The surface this binder covers is made of helices and loops, with a patch of prolines and other largely nonpolar side chains bordered by several glutamates and an arginine. It belongs to a DUF2249 domain-containing protein from Pseudomonadota, and the binder is an 87-residue helical miniprotein.

Target sequence: MAAELTAPHWQASDGKHIDVRDLPPPEPMLQILALLETVETGDIIVHHHREPIYLYPELAERGWNHEVMEDALAEGGEFRLRIWRGSR

Starting binder: SIYRVIRAFEAMPRQIPNIIPEDKEIKEATKRKLQDAKENEPDAKKKAKNVRKYKLQLRMLRRMLMWAPILYKQISRKLREARAIAA

In silico complex, binder last:
């Protein structure tokens, strides 16, 4: 059962974005997982204020890959995570 | 990258215990909100919505608390491996 999507989210050329920086635990994780259930193709970009390490096992169970976007860290203070599906 | 895991671990060992107590406090507060919604919300539609919300939150908080010690061990192991490679 998925949470109701309430966090800011939008489509851009590089993927579907969601901003969970203003949410208290456990809402960032619930919102990200809820968005993932709506996406069949393309990348998901998460905007967070810190690395969401508790998300990683949840992604693995659902077959999602992740990568930290290091260019966002170089810009000073935003943690940005790219998520995509596929063993292909 | 392994370098990022090393940086996260350097910040995390002092904070993982503190993060766990905070998450436990949030879990207990959420339990109270759930019980309050069950007992004291007179609008049946609002009650059902709040109960569902707090149950979802509790399930996720329990999973976070379950994973925390496991992730800490994995991070510690990766840091030891990175130090061995760099030496």
């Amino acid at each position: 059962m998925a949470a109701e999507l309430t966090a800011p989210h939008w489509q851009a050329s590089d993927g579907k974005h969601i901003d969970v920086r203003d949410l208290p635990p456990p809402e960032p994780m619930l919102q990200i997982l809820a968005l993932l259930e709506t996406v069949e193709t393309g990348d998901i970009i998460v905007h967070h204020h810190r690395e969401p390490i508790y998300l990683y096992p949840e992604l693995a169970e659902r077959g999602w890959n992740h990568e930290v976007m290091e260019d966002a860290l170089a810009e000073g203070g935003e943690f940005r995570l790219r998520i995509w599906r596929g063993s292909r | 990258s392994i370098y990022r895991v090393i940086r996260a671990f350097e910040a995390m060992p002092r904070q993982i215990p503190n993060i766990i107590p905070e998450d436990k406090e949030i879990k207990e507060a959420t339990k109270r909100k759930l019980q309050d919604a069950k007992e004291n919300e007179p609008d049946a539609k609002k009650k059902a919505k709040n109960v569902r919300k707090y149950k979802l939150q509790l399930r996720m908080l329990r999973r976070m608390l379950m994973w925390a010690p496991i992730l800490y061990k994995q991070i510690s192991r990766k840091l030891r491996e990175a130090r061995a490679i760099a030496a």

All structures here are computed, and each mutation's effect is inferred from a model's assessment of the interface rather than measured. Mutations are always in the binder, and each mutant is built from and compared with the reference, the best design so far.

What happens on changing methionine 12 to tryptophan in the first helix and methionine 64 to tryptophan in the second?

Result: The mutant ranks far worse, and the model cannot place it reliably. Met12 has no steady contact, whereas Met64 nestles against the target's Pro26, Met29 and Tyr54. A rigid indole may not fit where flexible methionine does, though neither mutation is tested alone.

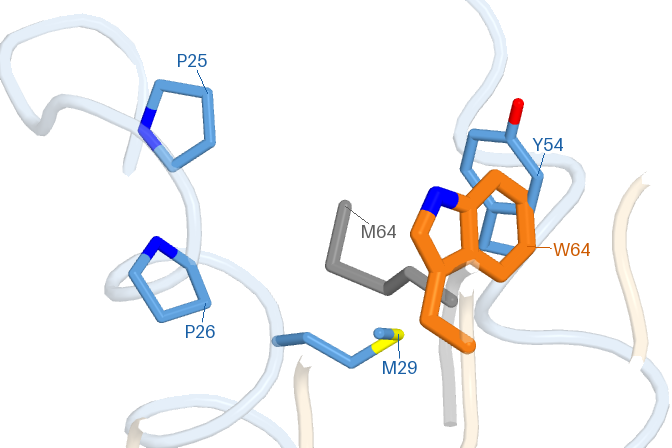
Methionine 64 to tryptophan, overlaid on the reference pose, with the old side chain gray, the new one orange, and target Pro25, Pro26, Met29 and Tyr54 blue. Dashes in these pictures mark polar contacts in a single prediction; the text follows the consensus of the predictions, so the two can differ.

How does the second helix take arginine 63 to glutamate with leucine 71 to valine?

Result: The pair is predicted to be strongly deleterious, leaving no trustworthy arrangement. Arg63 forms salt bridges with the target's Glu58 and Glu61, which would probably repel a glutamate. Valine may also fall short of target Ile53 and Tyr54, where Leu71 rests.

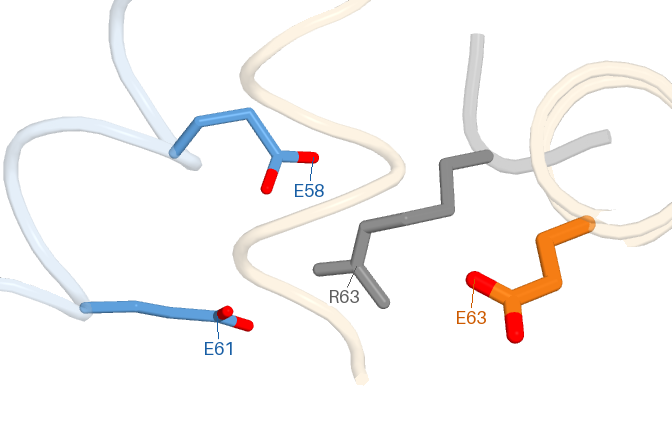
Arginine 63 to glutamate, overlaid on the reference pose beside target Glu58 and Glu61.

What about methionine 12 to leucine and aspartate 23 to phenylalanine, both in the first helix?

Result: This mutant comes out ahead in the prediction and becomes the reference. Leu12 meets the target's Ile53, as does the binder's unchanged Ile16. Where Asp23 only grazes target Tyr54, Phe23 lies against both that ring and Pro25. Covering more nonpolar surface plausibly helps, though the credit cannot be divided.

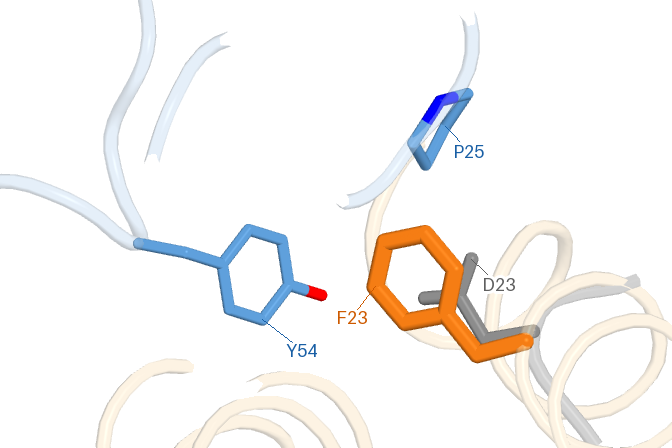
Aspartate 23 to phenylalanine, with target Pro25 and Tyr54.

What follows from arginine 63 to glycine together with alanine 68 to valine?

Result: The mutant is much less likely to bind, by the model, and its placement is uncertain. Glycine gives up the salt bridges to target Glu58 and Glu61 and tends to loosen helices. Ala68 sits against target Tyr54 in the starting design, so a branched valine might crowd that ring.

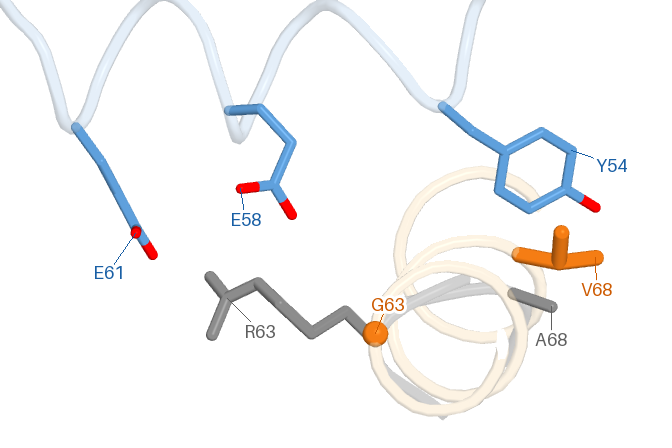
Arginine 63 to glycine and alanine 68 to valine, overlaid on the reference pose near target Tyr54, Glu58 and Glu61.

Where do phenylalanine 23 to leucine and, in the second helix, glutamine 57 to methionine leave the design?

Result: They are predicted to be neutral, and the reference stays. Leu23 merely brushes target Pro25 and loses Tyr54. Met57 keeps glutamine's packing against target Pro26 and Leu30 but not its hydrogen bond to Glu27, and the binder's Trp67 loses its bond to target Glu58. The contacts do not explain why these losses cost so little.

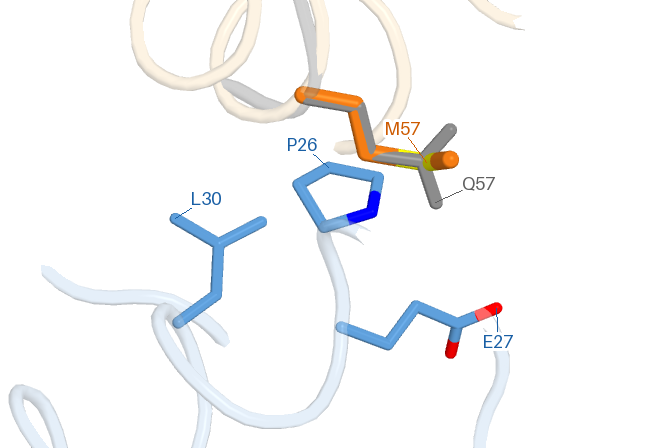
Glutamine 57 to methionine, with target Pro26, Glu27 and Leu30.

What is the effect of leucine 12 to phenylalanine with lysine 49 to arginine, one in each helix?

Result: The mutant ranks about level and is not kept. Phe12 still contacts target Ile53, and Arg49 preserves the salt bridge to target Glu4, so each seems to do its predecessor's job. Elsewhere, Leu56 gains target Met1, while Ile16 loses target Ile53 and Trp67 its hydrogen bond.

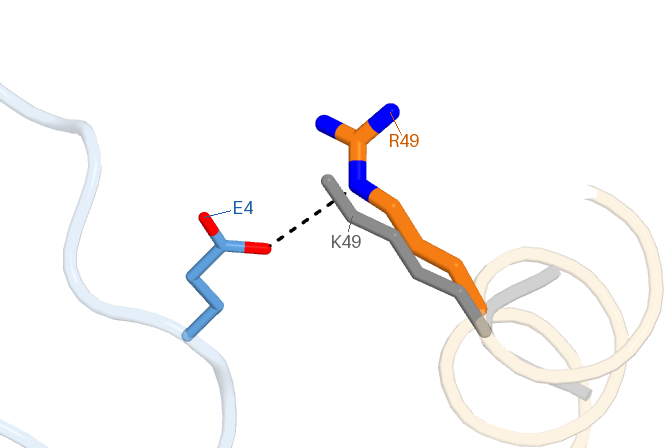
Lysine 49 to arginine, with target Glu4.

How about phenylalanine 23 to tryptophan and, in the second helix, leucine 56 to isoleucine?

Result: The prediction is essentially unchanged, as is the choice of reference. Trp23 covers target Pro25 and Tyr54 as phenylalanine does, and Ile56 keeps target Ala3 and Leu30 while adding Met1. New packing by the binder's Met60 and Leu71 may offset losses elsewhere, including Arg4's salt bridge to target Glu70.

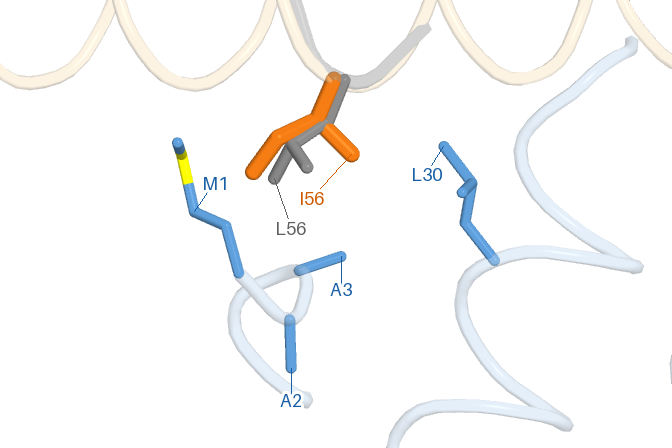
Leucine 56 to isoleucine, with target Met1, Ala2, Ala3 and Leu30.

What comes of lysine 49 to histidine with leucine 56 to tryptophan?

Result: This is a far poorer predicted binder, with no dependable position on the target. Histidine, shorter and mostly uncharged, is unlikely to maintain the salt bridge to target Glu4. Tryptophan may be too bulky for leucine's place against target Ala3 and Leu30.

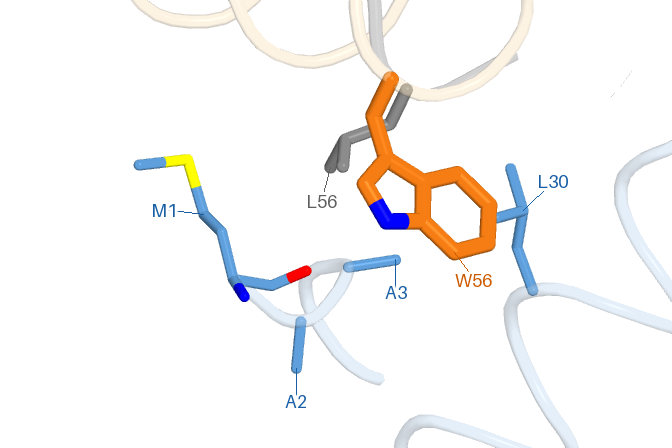
Leucine 56 to tryptophan, overlaid on the reference pose near target Met1, Ala2, Ala3 and Leu30.

And glutamine 57 to tryptophan with leucine 61 to methionine, a helical turn apart?

Result: The mutant falls far behind in the prediction, and its fit is unresolved. Both original residues lean on target Pro26, and Gln57 also hydrogen-bonds to target Glu27. Since the Met57 mutant loses that bond without evident cost, tryptophan's bulk or the change at 61 is the likelier cause.

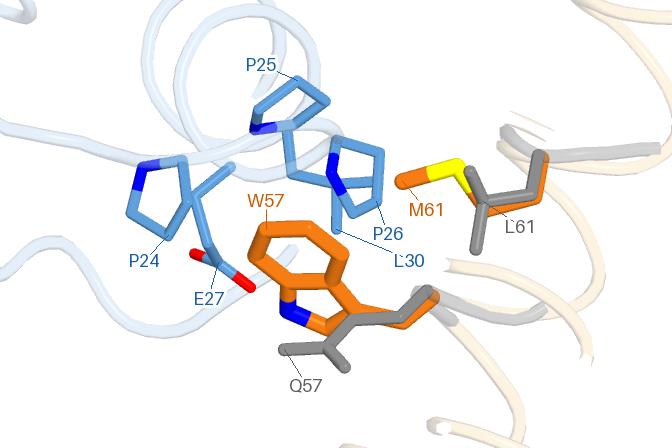
Glutamine 57 to tryptophan and leucine 61 to methionine, overlaid on the reference pose near target Pro24, Pro25, Pro26, Glu27 and Leu30.

What do arginine 4 to leucine, early in the first helix, and leucine 56 to proline do?

Result: They rank far worse, and no convincing complex emerges. Leucine cannot replace Arg4's salt bridge to target Glu70. Proline lacks the backbone hydrogen that a helix needs, and may distort the stretch facing target Ala3 and Leu30.

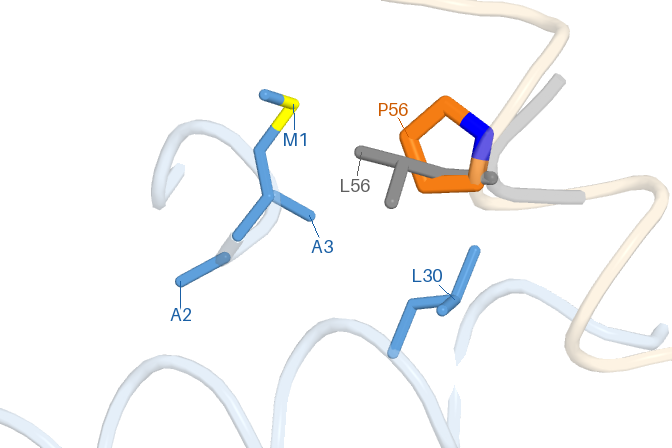
Leucine 56 to proline, overlaid on the reference pose near target Met1, Ala2, Ala3 and Leu30.

How does the binder fare with leucine 12 to aspartate and phenylalanine 23 to leucine?

Result: By the model, it is far less likely to bind and cannot be positioned with confidence. Leu23 gives up the ring against target Pro25 and Tyr54, but it also appears in a neutral mutant. Suspicion therefore falls on Asp12, which would put a charge beside the target's nonpolar Ile53.

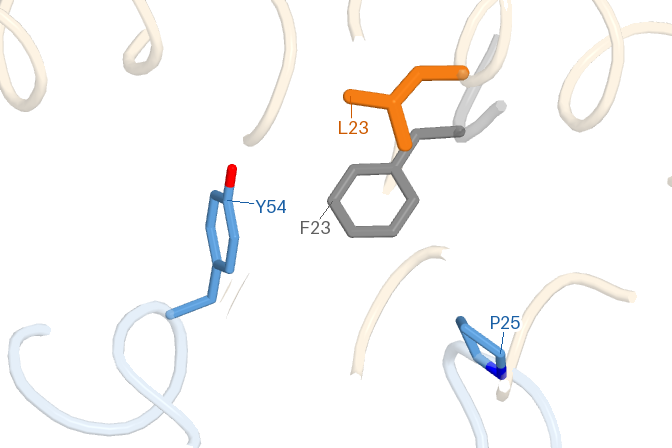
Phenylalanine 23 to leucine, overlaid on the reference pose near target Pro25 and Tyr54.

What about isoleucine 16 to phenylalanine and isoleucine 19 to aspartate, along the first helix?

Result: The pair is predicted to be beneficial, and both mutations enter the reference. Asp19 retains isoleucine's contact with target Tyr54, adding a hydrogen bond to it and a salt bridge to target Arg50. Phe16 loses target Ile53 and only skims Tyr54. Meanwhile Met60 reaches target Glu58, Ile75 reaches target Ile53, and Trp67 loses its hydrogen bond. Aspartate's polar partners offer the simplest explanation, although its effect is not isolated.

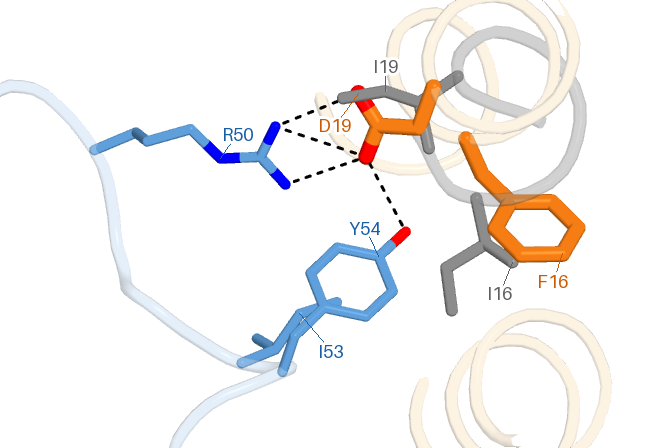
Isoleucine 19 to aspartate and isoleucine 16 to phenylalanine, with target Arg50, Ile53 and Tyr54.

In the same helix, what follows from phenylalanine 9 to glutamine and phenylalanine 16 to leucine?

Result: The mutant comes out about even in the prediction and is set aside. Gln9 drops a faint contact with target Glu51, while Leu16 settles against target Ile53 and Tyr54. Gln15 gains a hydrogen bond to target Arg50, but Ile75 leaves target Ile53, so gains and losses may cancel.

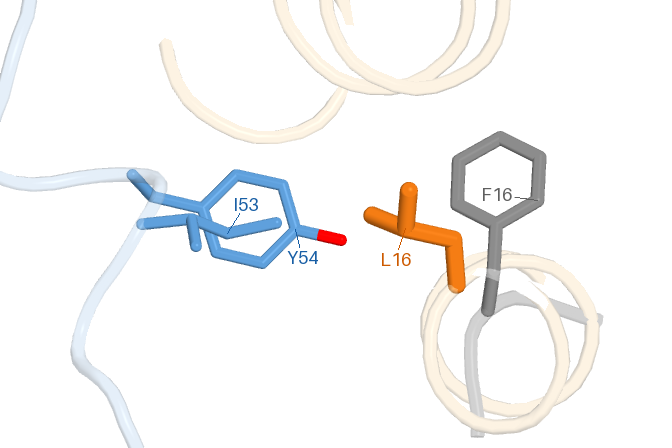
Phenylalanine 16 to leucine, with target Ile53 and Tyr54.

What happens with leucine 56 to valine and methionine 64 to leucine?

Result: The combination is predicted to be severely deleterious, with no reliable binding geometry. Valine may not reach target Ala3, and branched leucine may fit poorly where methionine threads among target Pro26, Met29 and Tyr54. Staying hydrophobic is apparently not enough at one or both positions.

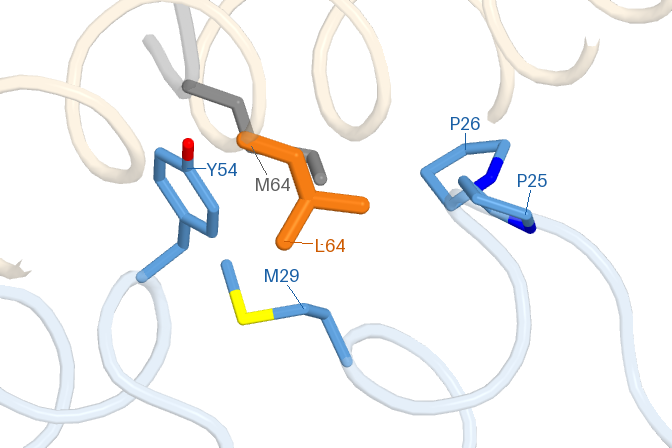
Methionine 64 to leucine, overlaid on the reference pose near target Pro25, Pro26, Met29 and Tyr54.

How does glutamate 22 to aspartate, in the first helix, combine with arginine 63 to glutamate?

Result: The mutant ranks far worse and has no settled placement. Glu22 hardly contacts target Pro25, whereas Arg63 pairs with target Glu58 and Glu61. Every mutant replacing this arginine falls far behind, which suggests that its charge matters, though another mutation always comes along.

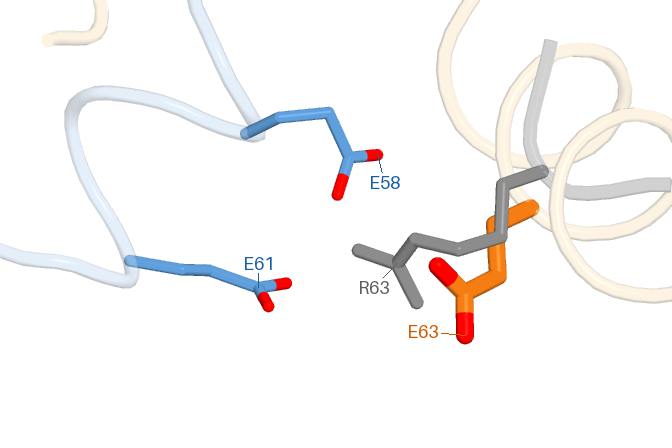
Arginine 63 to glutamate, overlaid on the reference pose near target Glu58 and Glu61.

What of isoleucine 26 to phenylalanine and leucine 71 to alanine, one in each helix?

Result: They make a much poorer predicted binder, whose orientation is uncertain. Alanine removes most of the side chain covering target Ile53 and Tyr54, and phenylalanine may crowd Ile26's spot on target Pro25. Either could be responsible.

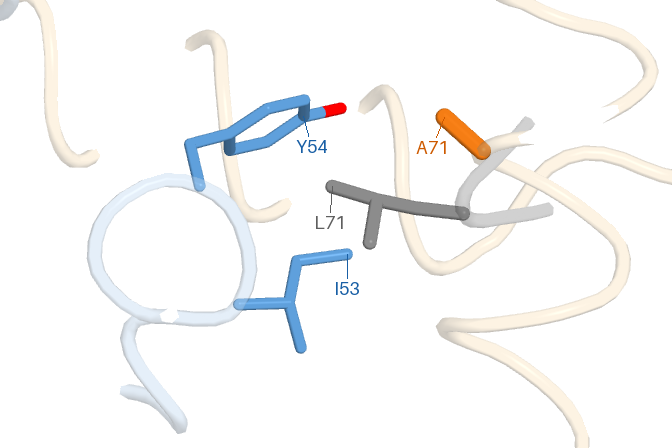
Leucine 71 to alanine, overlaid on the reference pose near target Ile53 and Tyr54.

Where do phenylalanine 9 to leucine and phenylalanine 16 to valine take the design?

Result: The mutant ranks better and becomes the reference. Leu9 loses the faint touch on target Glu51, and Val16 only grazes target Ile53 and Tyr54. Leu12 regains target Ile53 and Gln15 hydrogen-bonds to target Arg50, while Ala68 leaves target Tyr54. Smaller side chains may let their neighbors settle, but the Gln15 bond also occurs in a neutral mutant, so the contacts give only a partial explanation.

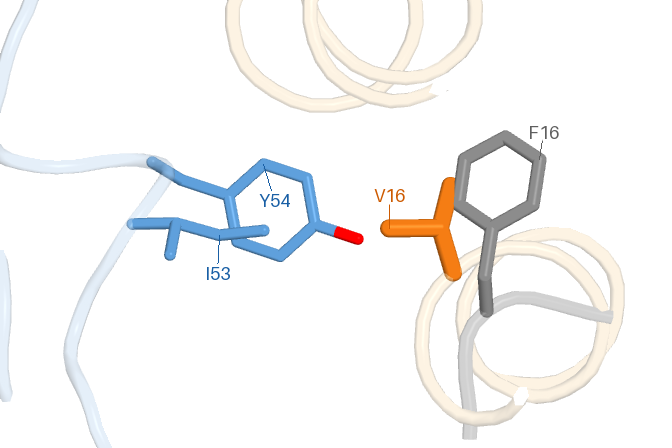
Phenylalanine 16 to valine, with target Ile53 and Tyr54.

This design is the best overall, ranking far better than the start, with a confidently predicted interface. It carries phenylalanine 9 to leucine, methionine 12 to leucine, isoleucine 16 to valine, isoleucine 19 to aspartate and aspartate 23 to phenylalanine.

Final binder: SIYRVIRALEALPRQVPNDIPEFKEIKEATKRKLQDAKENEPDAKKKAKNVRKYKLQLRMLRRMLMWAPILYKQISRKLREARAIAA

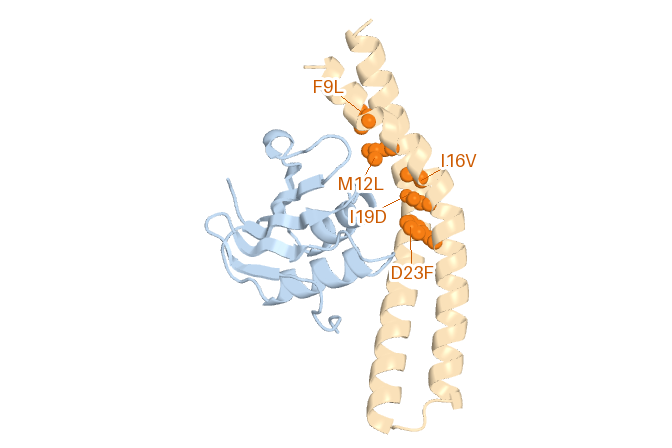
The final complex, with the target pale blue, the binder pale orange, and side chains that differ from the start as orange spheres.

What, then, does this target want? On the binder's first helix, the predictions favor a hydrophobic residue at 12 against target Ile53, an aromatic at 23 over target Pro25 and Tyr54 (though leucine passes in one pairing), and aspartate at 19 beside target Arg50 and Tyr54. Modest aliphatic side chains at 9 and 16 do well together.

On the second helix, they favor keeping Arg63 for target Glu58 and Glu61, a positive charge at 49 for target Glu4, and leucine or isoleucine at 56. Glutamine or methionine at 57, with Met60, Leu61 and Met64, covers the region around target Pro26, while Leu71 covers target Ile53 and Tyr54. The changes to avoid, each judged only within a pair, are tryptophan at 56, 57 or 64, proline within the helix, aspartate at 12, shorter side chains at 56 or 71, and replacement of Arg63 or Met64.